Designing an antibody Fv against a DUF317 domain protein

The target, a DUF317 domain-containing protein from Actinomadura bangladeshensis: MQADRTWVVPQGDPAAVMDAVLRTLAALNWKDVTRQGWTVHARTGSRLAFRLWGAYLAPGRRRFPVRTTVSVASSPSGPAVTMSVAGDEGWYAVRLPIVDRLLAEAATTLHTALENATIHTANDTGY

The starting Fv: VH: DVQLQESGPGLVKPSQSLSLTCTVTGYSITSFTYWNWIRQFPGNELEWMGYIYGSGNTDYNPSLKSRISITRDTSKNQFFLQLNPVTTEDTATYYCARISSRPRGGSYWGQGTLVTVSA VL: DIKMTQSPSLMSASPGEKVTMTCSASSSISNVYWYQQKPRSSPKPWIYLTSNLASGVPARFSGSGSGTSYSLTISSMEAEDAATYYCQQRGVEVYTFGAGTKLEIK

Folding the sequences together gives this model.
Amino acid sequence: MQADRTWVVPQGDPAAVMDAVLRTLAALNWKDVTRQGWTVHARTGSRLAFRLWGAYLAPGRRRFPVRTTVSVASSPSGPAVTMSVAGDEGWYAVRLPIVDRLLAEAATTLHTALENATIHTANDTGY
Amino acid sequence: DVQLQESGPGLVKPSQSLSLTCTVTGYSITSFTYWNWIRQFPGNELEWMGYIYGSGNTDYNPSLKSRISITRDTSKNQFFLQLNPVTTEDTATYYCARISSRPRGGSYWGQGTLVTVSA
Amino acid sequence: DIKMTQSPSLMSASPGEKVTMTCSASSSISNVYWYQQKPRSSPKPWIYLTSNLASGVPARFSGSGSGTSYSLTISSMEAEDAATYYCQQRGVEVYTFGAGTKLEIK
């Protein structure tokens, strides 16, 4: 299961937008963050905790493993950010309604944080 | 305050390598920001050459990609330009710069160093 | 690759005159950046994200534009404004500068 989001930052500098993506992933404690050009990959949650507790127990649900890919591209309307979020179980998972809901919640949480951080780059002091 | 200073040989022979150093004071080059090389030709045309980002990722002007390398030494807070091979058309003033991508962030340029490529 | 064309290449203005210079992109872009350069100095950031003044830039300067057409305006020329002005686009592939507009005081 995969969730995708795309938005544009009209008053955004592409470099500042990418920097906001990286800072936001760090602030949300995403792991294994790698950048290849203008694409970033990252992971969160725990395969071990999810395997131990499962989707039906709170400790497992809180640690649902997720991977993301975030890309920044130029467009005439400003930098375009594309976010993709998918489950990161590492082997097949039983398709259950709760897993789909956990993925959707993770995607919404990340999208809200990334969109907010990227649209505010015009007012950031930078370093 | 942030200061950048270019250093290196002012004269290089064609077909050899151009190597420049940018020494940064007042700010860590490993921070979330972009460390650039830009050059200005004798006719005043400016060309962005590339950057190294605080995490070590690089991006280069496609016109230079086969000849350019930007590296760093984080222990000395320095980053480097290597352009190999060079021709007389690479004669220019070379600047290192922190170019802010944010509205109120400072942009800091070095004073520039002239590199002449001639036989 | 996006080419930035500045016009005019050279212009003069008397103190108090309104000055407008233009920067055209070969294809539509979202924002332009302006630099001021005086002789024997490095370029200084002047306007970012099309219309925002860099720190220390006098309020008589303004920037505007969209798509392929952008401009820098000085509402009332002063002697210290004599300089060369460069526009720049910042794409994810490459930053590209215009050739510059040299502004002289009469």

The site includes the loop at Gln11 to Asp13, the helix from Pro14 to Ala26, Arg35 and Trp38, the strand around Ala73, and the tail from Thr121 to Tyr127. Target residues have no prefix, while H: and L: mark the antibody's heavy and light chains, each numbered sequentially. All structures and outcomes come from a model's assessment of each variant's interface, not from measurement. Each round alters the template, the best design so far, and is compared with it.

1. What happens with H:Ser100→Leu, H:Arg102→Pro and L:Asn31→Ser together? H:Ser100 has no steady target contact, H:Arg102 forms salt bridges with Asp19 and Asp124, and L:Asn31 hydrogen-bonds to the Pro10 backbone.

Prediction: The combination is predicted to be strongly deleterious and is dropped. H:Pro102 rests against Asp13, L:Ser31 grazes Gly12, and H:Leu100 makes no lasting contact. Losing the salt bridges is a plausible cause, but no single change can be blamed.

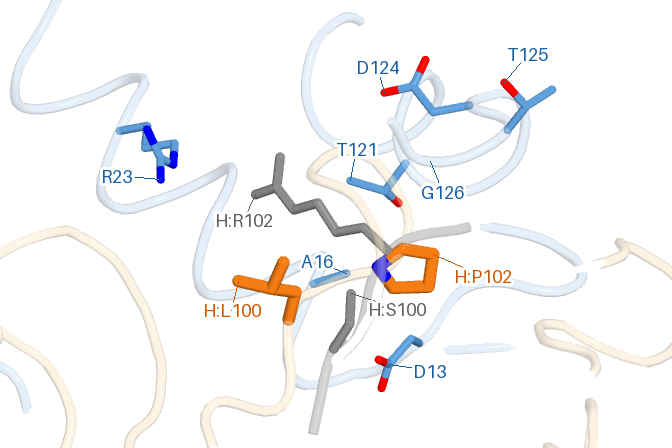
H:Arg102→Pro and H:Ser100→Leu near Asp13, Arg23 and Asp124, with old side chains gray, new ones orange and target residues blue. Each close-up shows one of several predicted models, with close polar atoms joined by dashes; the description keeps to bonds found in a majority of the models.

2. L:Arg90, in CDR-L3, forms a salt bridge with Asp13. How does L:Arg90→Val fare?

Prediction: It is predicted to destabilize the complex greatly, so arginine stays. The model cannot place the variant reliably. Valine is short and uncharged, and probably leaves Asp13 without an important partner.

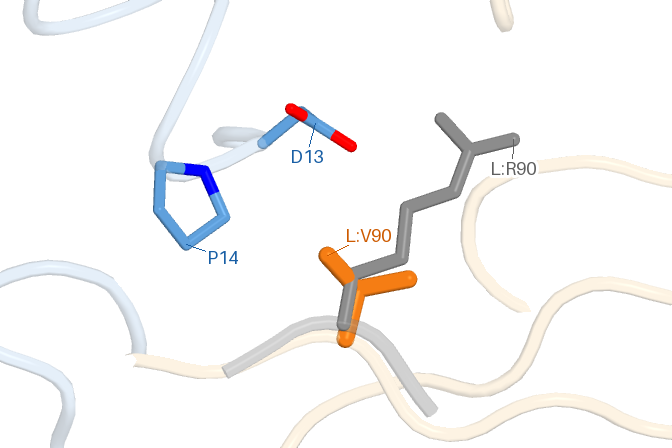
L:Arg90→Val overlaid on the template's pose, with Asp13 and Pro14.

3. L:Val92 nestles against Pro14, Trp38 and Ala73, and its backbone hydrogen-bonds to Trp38 and Ser74. What does L:Val92→Gly do?

Prediction: A strongly deleterious effect is predicted, and the template stands. No dependable binding arrangement emerges. Removing the side chain likely leaves this hydrophobic patch uncovered and may loosen the loop.

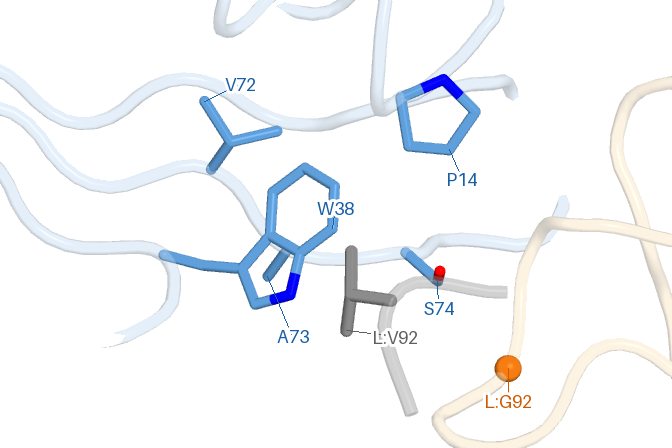
L:Val92→Gly overlaid on the template's pose, with Pro14, Trp38, Ala73 and Ser74.

4. H:Ser100, in CDR-H3, makes no consistent contact with the target. What follows from H:Ser100→Tyr?

Prediction: The complex is predicted to be greatly destabilized, and serine is kept. The variant's position on the target is uncertain, so contacts offer no explanation. A bulky ring may crowd the loop or the target's nearby tail.

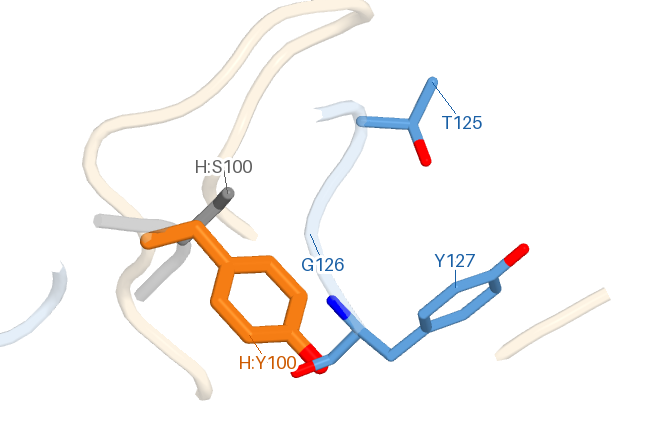
H:Ser100→Tyr overlaid on the template's pose, with Thr125, Gly126 and Tyr127.

5. H:Ser55, in CDR-H2, has no steady partner on the target. What is the effect of H:Ser55→Asp?

Prediction: This change is predicted to be beneficial and enters the template. H:Asp55 forms a salt bridge with Arg35, the likely source of the gain. The antibody also shifts, bringing H:Phe32 against Ala26 while H:Tyr34 gives up its hydrogen bond to Arg35.

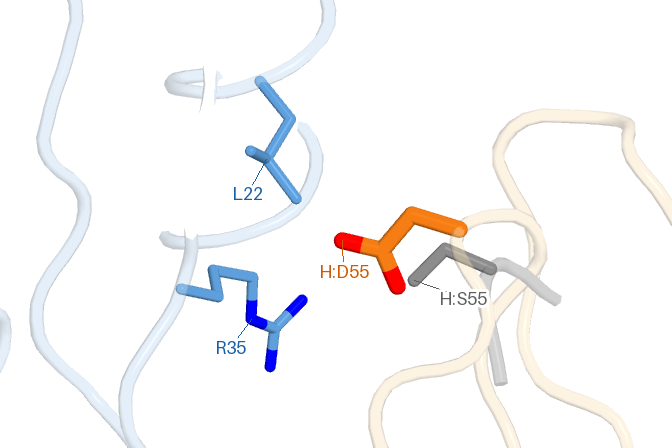
H:Ser55→Asp with Leu22 and Arg35.

6. L:Asn52, in CDR-L2, lies against Asp124. How does L:Asn52→Tyr compare?

Prediction: It is predicted to be neutral, so asparagine remains. The tyrosine hydrogen-bonds to Gln11 and the antibody repositions, with H:Arg102 gaining a salt bridge to Asp19 as H:Ser101 loses its hydrogen bond there. Gains and losses seem to cancel.

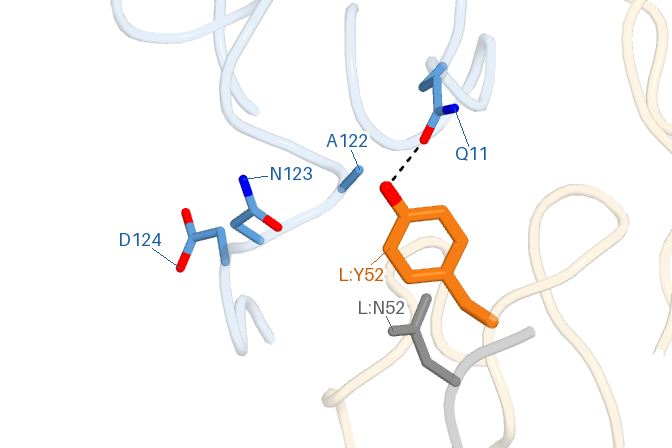
L:Asn52→Tyr with Gln11, Asn123 and Asp124.

7. L:Asn31, in CDR-L1, now hydrogen-bonds to the Gln11 backbone. What comes of L:Asn31→Thr?

Prediction: Threonine is predicted to stabilize the complex and is carried forward. It only brushes Gln11 and Gly12, so its own contacts do not explain the gain. The benefit may be indirect: L:Arg90 recovers a salt bridge with Asp13 that had lapsed, and H:Arg104 reaches Tyr127.

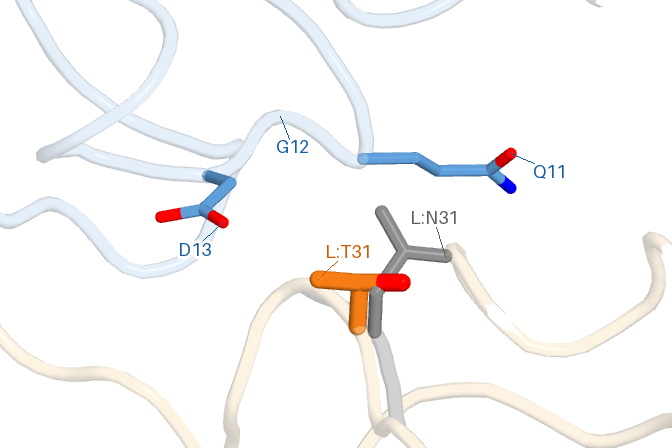
L:Asn31→Thr with Gln11, Gly12 and Asp13.

8. In the updated template, L:Arg90 both leans on Asp13 and pairs with its charge. What does L:Arg90→Val do in this setting?

Prediction: The change is again predicted to be strongly deleterious and is discarded. Valine still touches Asp13, but the salt bridge is gone, the antibody shifts and H:Ser101 leaves Asp19. Contact alone apparently cannot replace the charge pair.

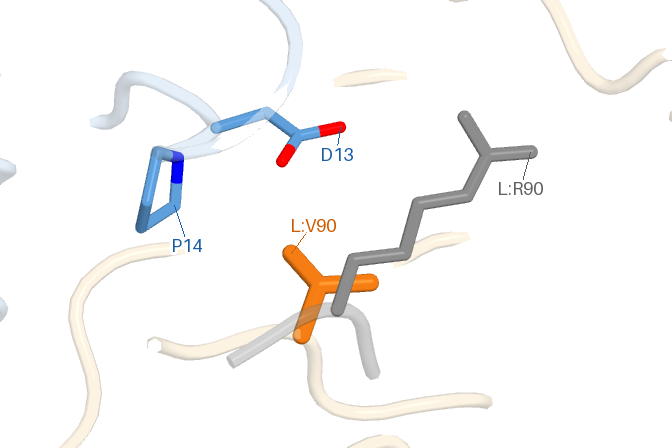
L:Arg90→Val with Asp13 and Pro14.

9. H:Asp55 holds a salt bridge with Arg35. What happens with H:Asp55→Tyr?

Prediction: A large destabilization is predicted, so aspartate stays. The ring settles against Leu22 and Val33, while H:Tyr34 and H:Tyr51 hydrogen-bond to Arg35. These new contacts seem a poor exchange for an acidic partner to the arginine.

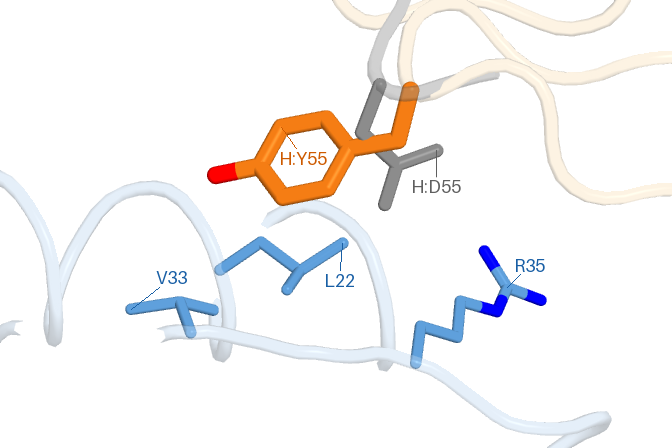
H:Asp55→Tyr with Leu22, Val33 and Arg35.

10. How do H:Ser100→Thr, L:Asn52→Lys and L:Val92→Leu fare together? H:Ser100 has no steady contact and L:Asn52 now just grazes Thr125. L:Val92 touches Pro14, Trp38, Ala73 and Ser74, with a backbone hydrogen bond to Trp38.

Prediction: The set is predicted to be beneficial, and all three join the template. L:Lys52 lies along Asn123 and Asp124, L:Leu92 covers the same patch without the hydrogen bond, and H:Thr100 has no lasting contact. H:Pro103 also meets Thr125. A closer fit to the tail may help, but the credit cannot be divided among the changes.

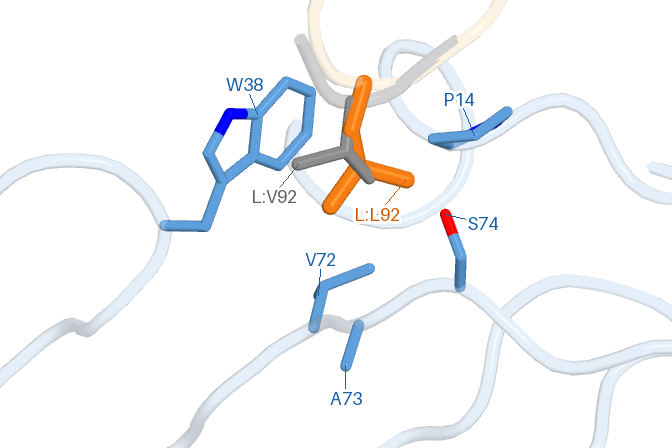
L:Val92→Leu with Pro14, Trp38, Ala73 and Ser74.

11. What results from combining H:Tyr34→Phe, H:Tyr53→Glu and H:Asp55→Asn? H:Tyr34 hydrogen-bonds to the Ala15 backbone, H:Tyr53 hydrogen-bonds to Asp19 and touches Leu22, and H:Asp55 pairs with Arg35.

Prediction: Together they are predicted to destabilize the complex severely, and none is kept. The model finds no trustworthy placement. The set removes two hydroxyls and the charge facing Arg35, and puts an acid near Asp19. Any of these could contribute.

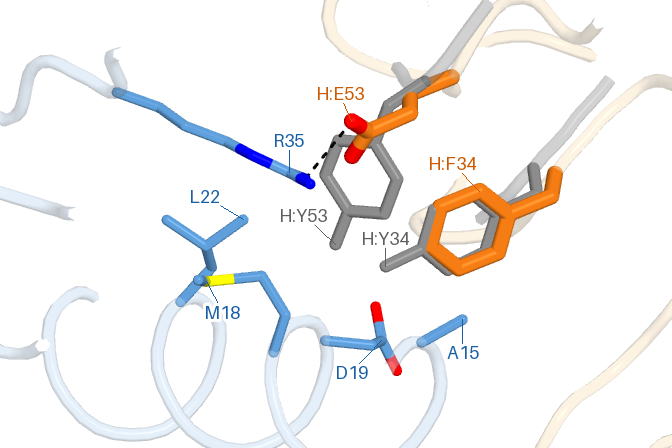
H:Tyr34→Phe and H:Tyr53→Glu with Ala15, Asp19, Leu22 and Arg35.

12. L:Tyr33 rests against Asp13 and hydrogen-bonds to it. What is the effect of L:Tyr33→Arg?

Prediction: Arginine is predicted to be strongly deleterious, leaving the template as it is. It does form a salt bridge with Asp13, but L:Arg90 loses its close packing there and contacts with Asn123 and Thr125 disappear. A second arginine may crowd and repel the first, whereas tyrosine bonds without adding charge.

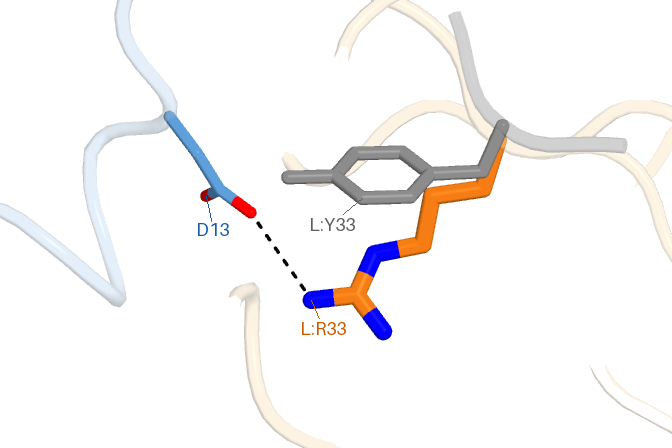
L:Tyr33→Arg with Asp13.

13. H:Phe32, in CDR-H1, lies across Leu22, Arg23 and Ala26, and its backbone hydrogen-bonds to Arg23. What does H:Phe32→Val do?

Prediction: The predicted effect is highly destabilizing, and phenylalanine is retained. Valine keeps the contacts with Arg23 but loses Leu22 and Ala26, and the H:Asp55 salt bridge to Arg35 also goes. It is probably too small to span this helix face.

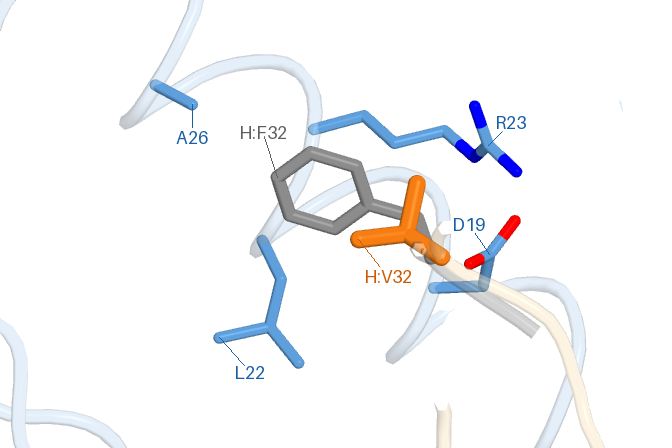
H:Phe32→Val with Leu22, Arg23 and Ala26.

14. H:Asp59, in CDR-H2, makes only slight contact with Trp38. How does H:Asp59→Met compare?

Prediction: The swap is predicted to be neutral and is not adopted. Methionine fits against Trp38, a reasonable match for an aromatic ring, but the contact may be too peripheral to matter.

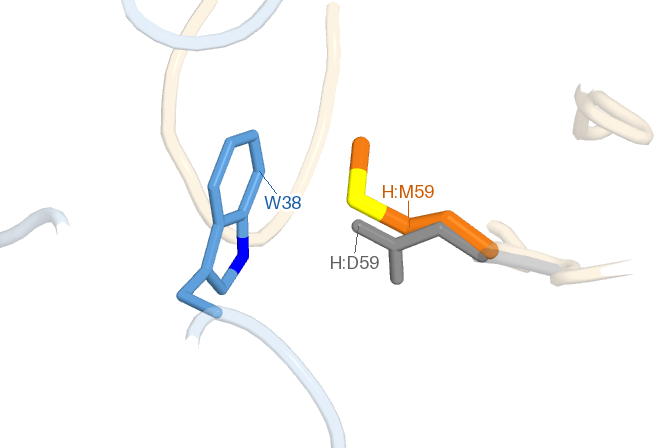
H:Asp59→Met with Trp38.

15. L:Leu92 covers Pro14, Trp38, Ala73 and Ser74. What follows from L:Leu92→Ile?

Prediction: Little difference is predicted, so leucine stays. Isoleucine trades Ser74 for Val72 and keeps the other contacts, suggesting that the patch needs hydrophobic bulk more than an exact shape.

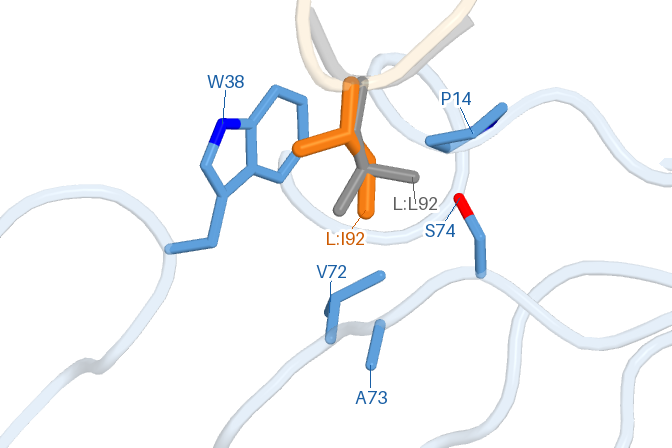
L:Leu92→Ile with Pro14, Trp38, Val72, Ala73 and Ser74.

16. L:Ser30, in CDR-L1, sits against Gln11. What happens with L:Ser30→Leu?

Prediction: Leucine is predicted to be deleterious and is not kept. It still touches Gln11 and also reaches Ser77 and Gly78, while H:Pro103 loses Thr125. A larger, nonpolar side chain may suit these polar loops poorly.

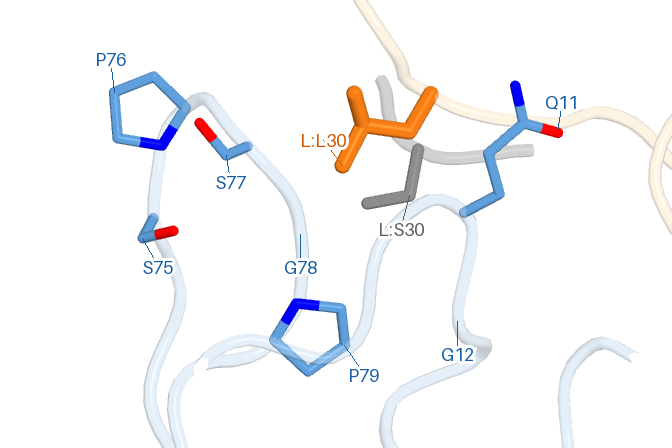
L:Ser30→Leu with Gln11, Ser77 and Gly78.

The best design overall is the template from round 10, carrying H:Ser55→Asp, H:Ser100→Thr, L:Asn31→Thr, L:Asn52→Lys and L:Val92→Leu. It is predicted to form a far more stable complex than the starting Fv, and its interface is modelled with confidence.

Its sequence: VH: DVQLQESGPGLVKPSQSLSLTCTVTGYSITSFTYWNWIRQFPGNELEWMGYIYGDGNTDYNPSLKSRISITRDTSKNQFFLQLNPVTTEDTATYYCARITSRPRGGSYWGQGTLVTVSA VL: DIKMTQSPSLMSASPGEKVTMTCSASSSISTVYWYQQKPRSSPKPWIYLTSKLASGVPARFSGSGSGTSYSLTISSMEAEDAATYYCQQRGLEVYTFGAGTKLEIK

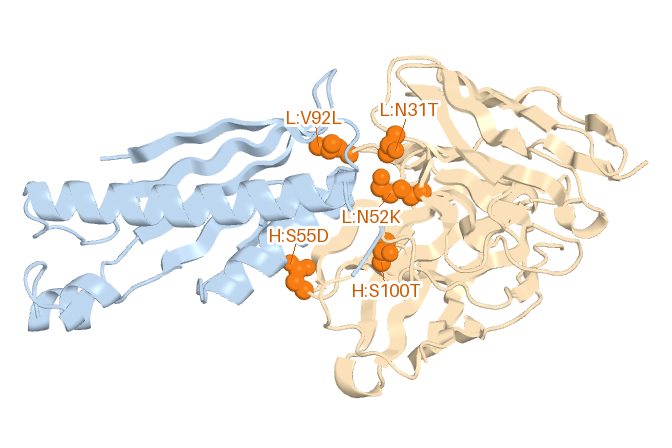
The whole final complex, with the target pale blue, the antibody pale orange and side chains that differ from the start as orange spheres.

Against this target, the predictions favor two charge pairs: L:Arg90 with Asp13, supported by the uncharged hydrogen bond from L:Tyr33, and H:Asp55 with Arg35. They also favor two hydrophobic contacts: a large ring at H:32 spanning Leu22, Arg23 and Ala26, and an aliphatic side chain such as leucine or isoleucine at L:92 against Pro14 and Trp38. Threonine is preferred to asparagine at L:31.

H:Tyr34, H:Tyr53 and H:Arg102 bond to the helix at Ala15 and Asp19 and look worth keeping, although they are only tested alongside other changes. The same caution applies to H:Thr100 and L:Lys52. H:59 appears tolerant.

The predictions argue against removing either charge pair, shrinking H:32, stripping L:92 to glycine, placing a second arginine at L:33, or adding a bulky side chain at H:100 or L:30. Extra contacts alone do not reliably improve the modelled complex, especially when they cost an existing interaction.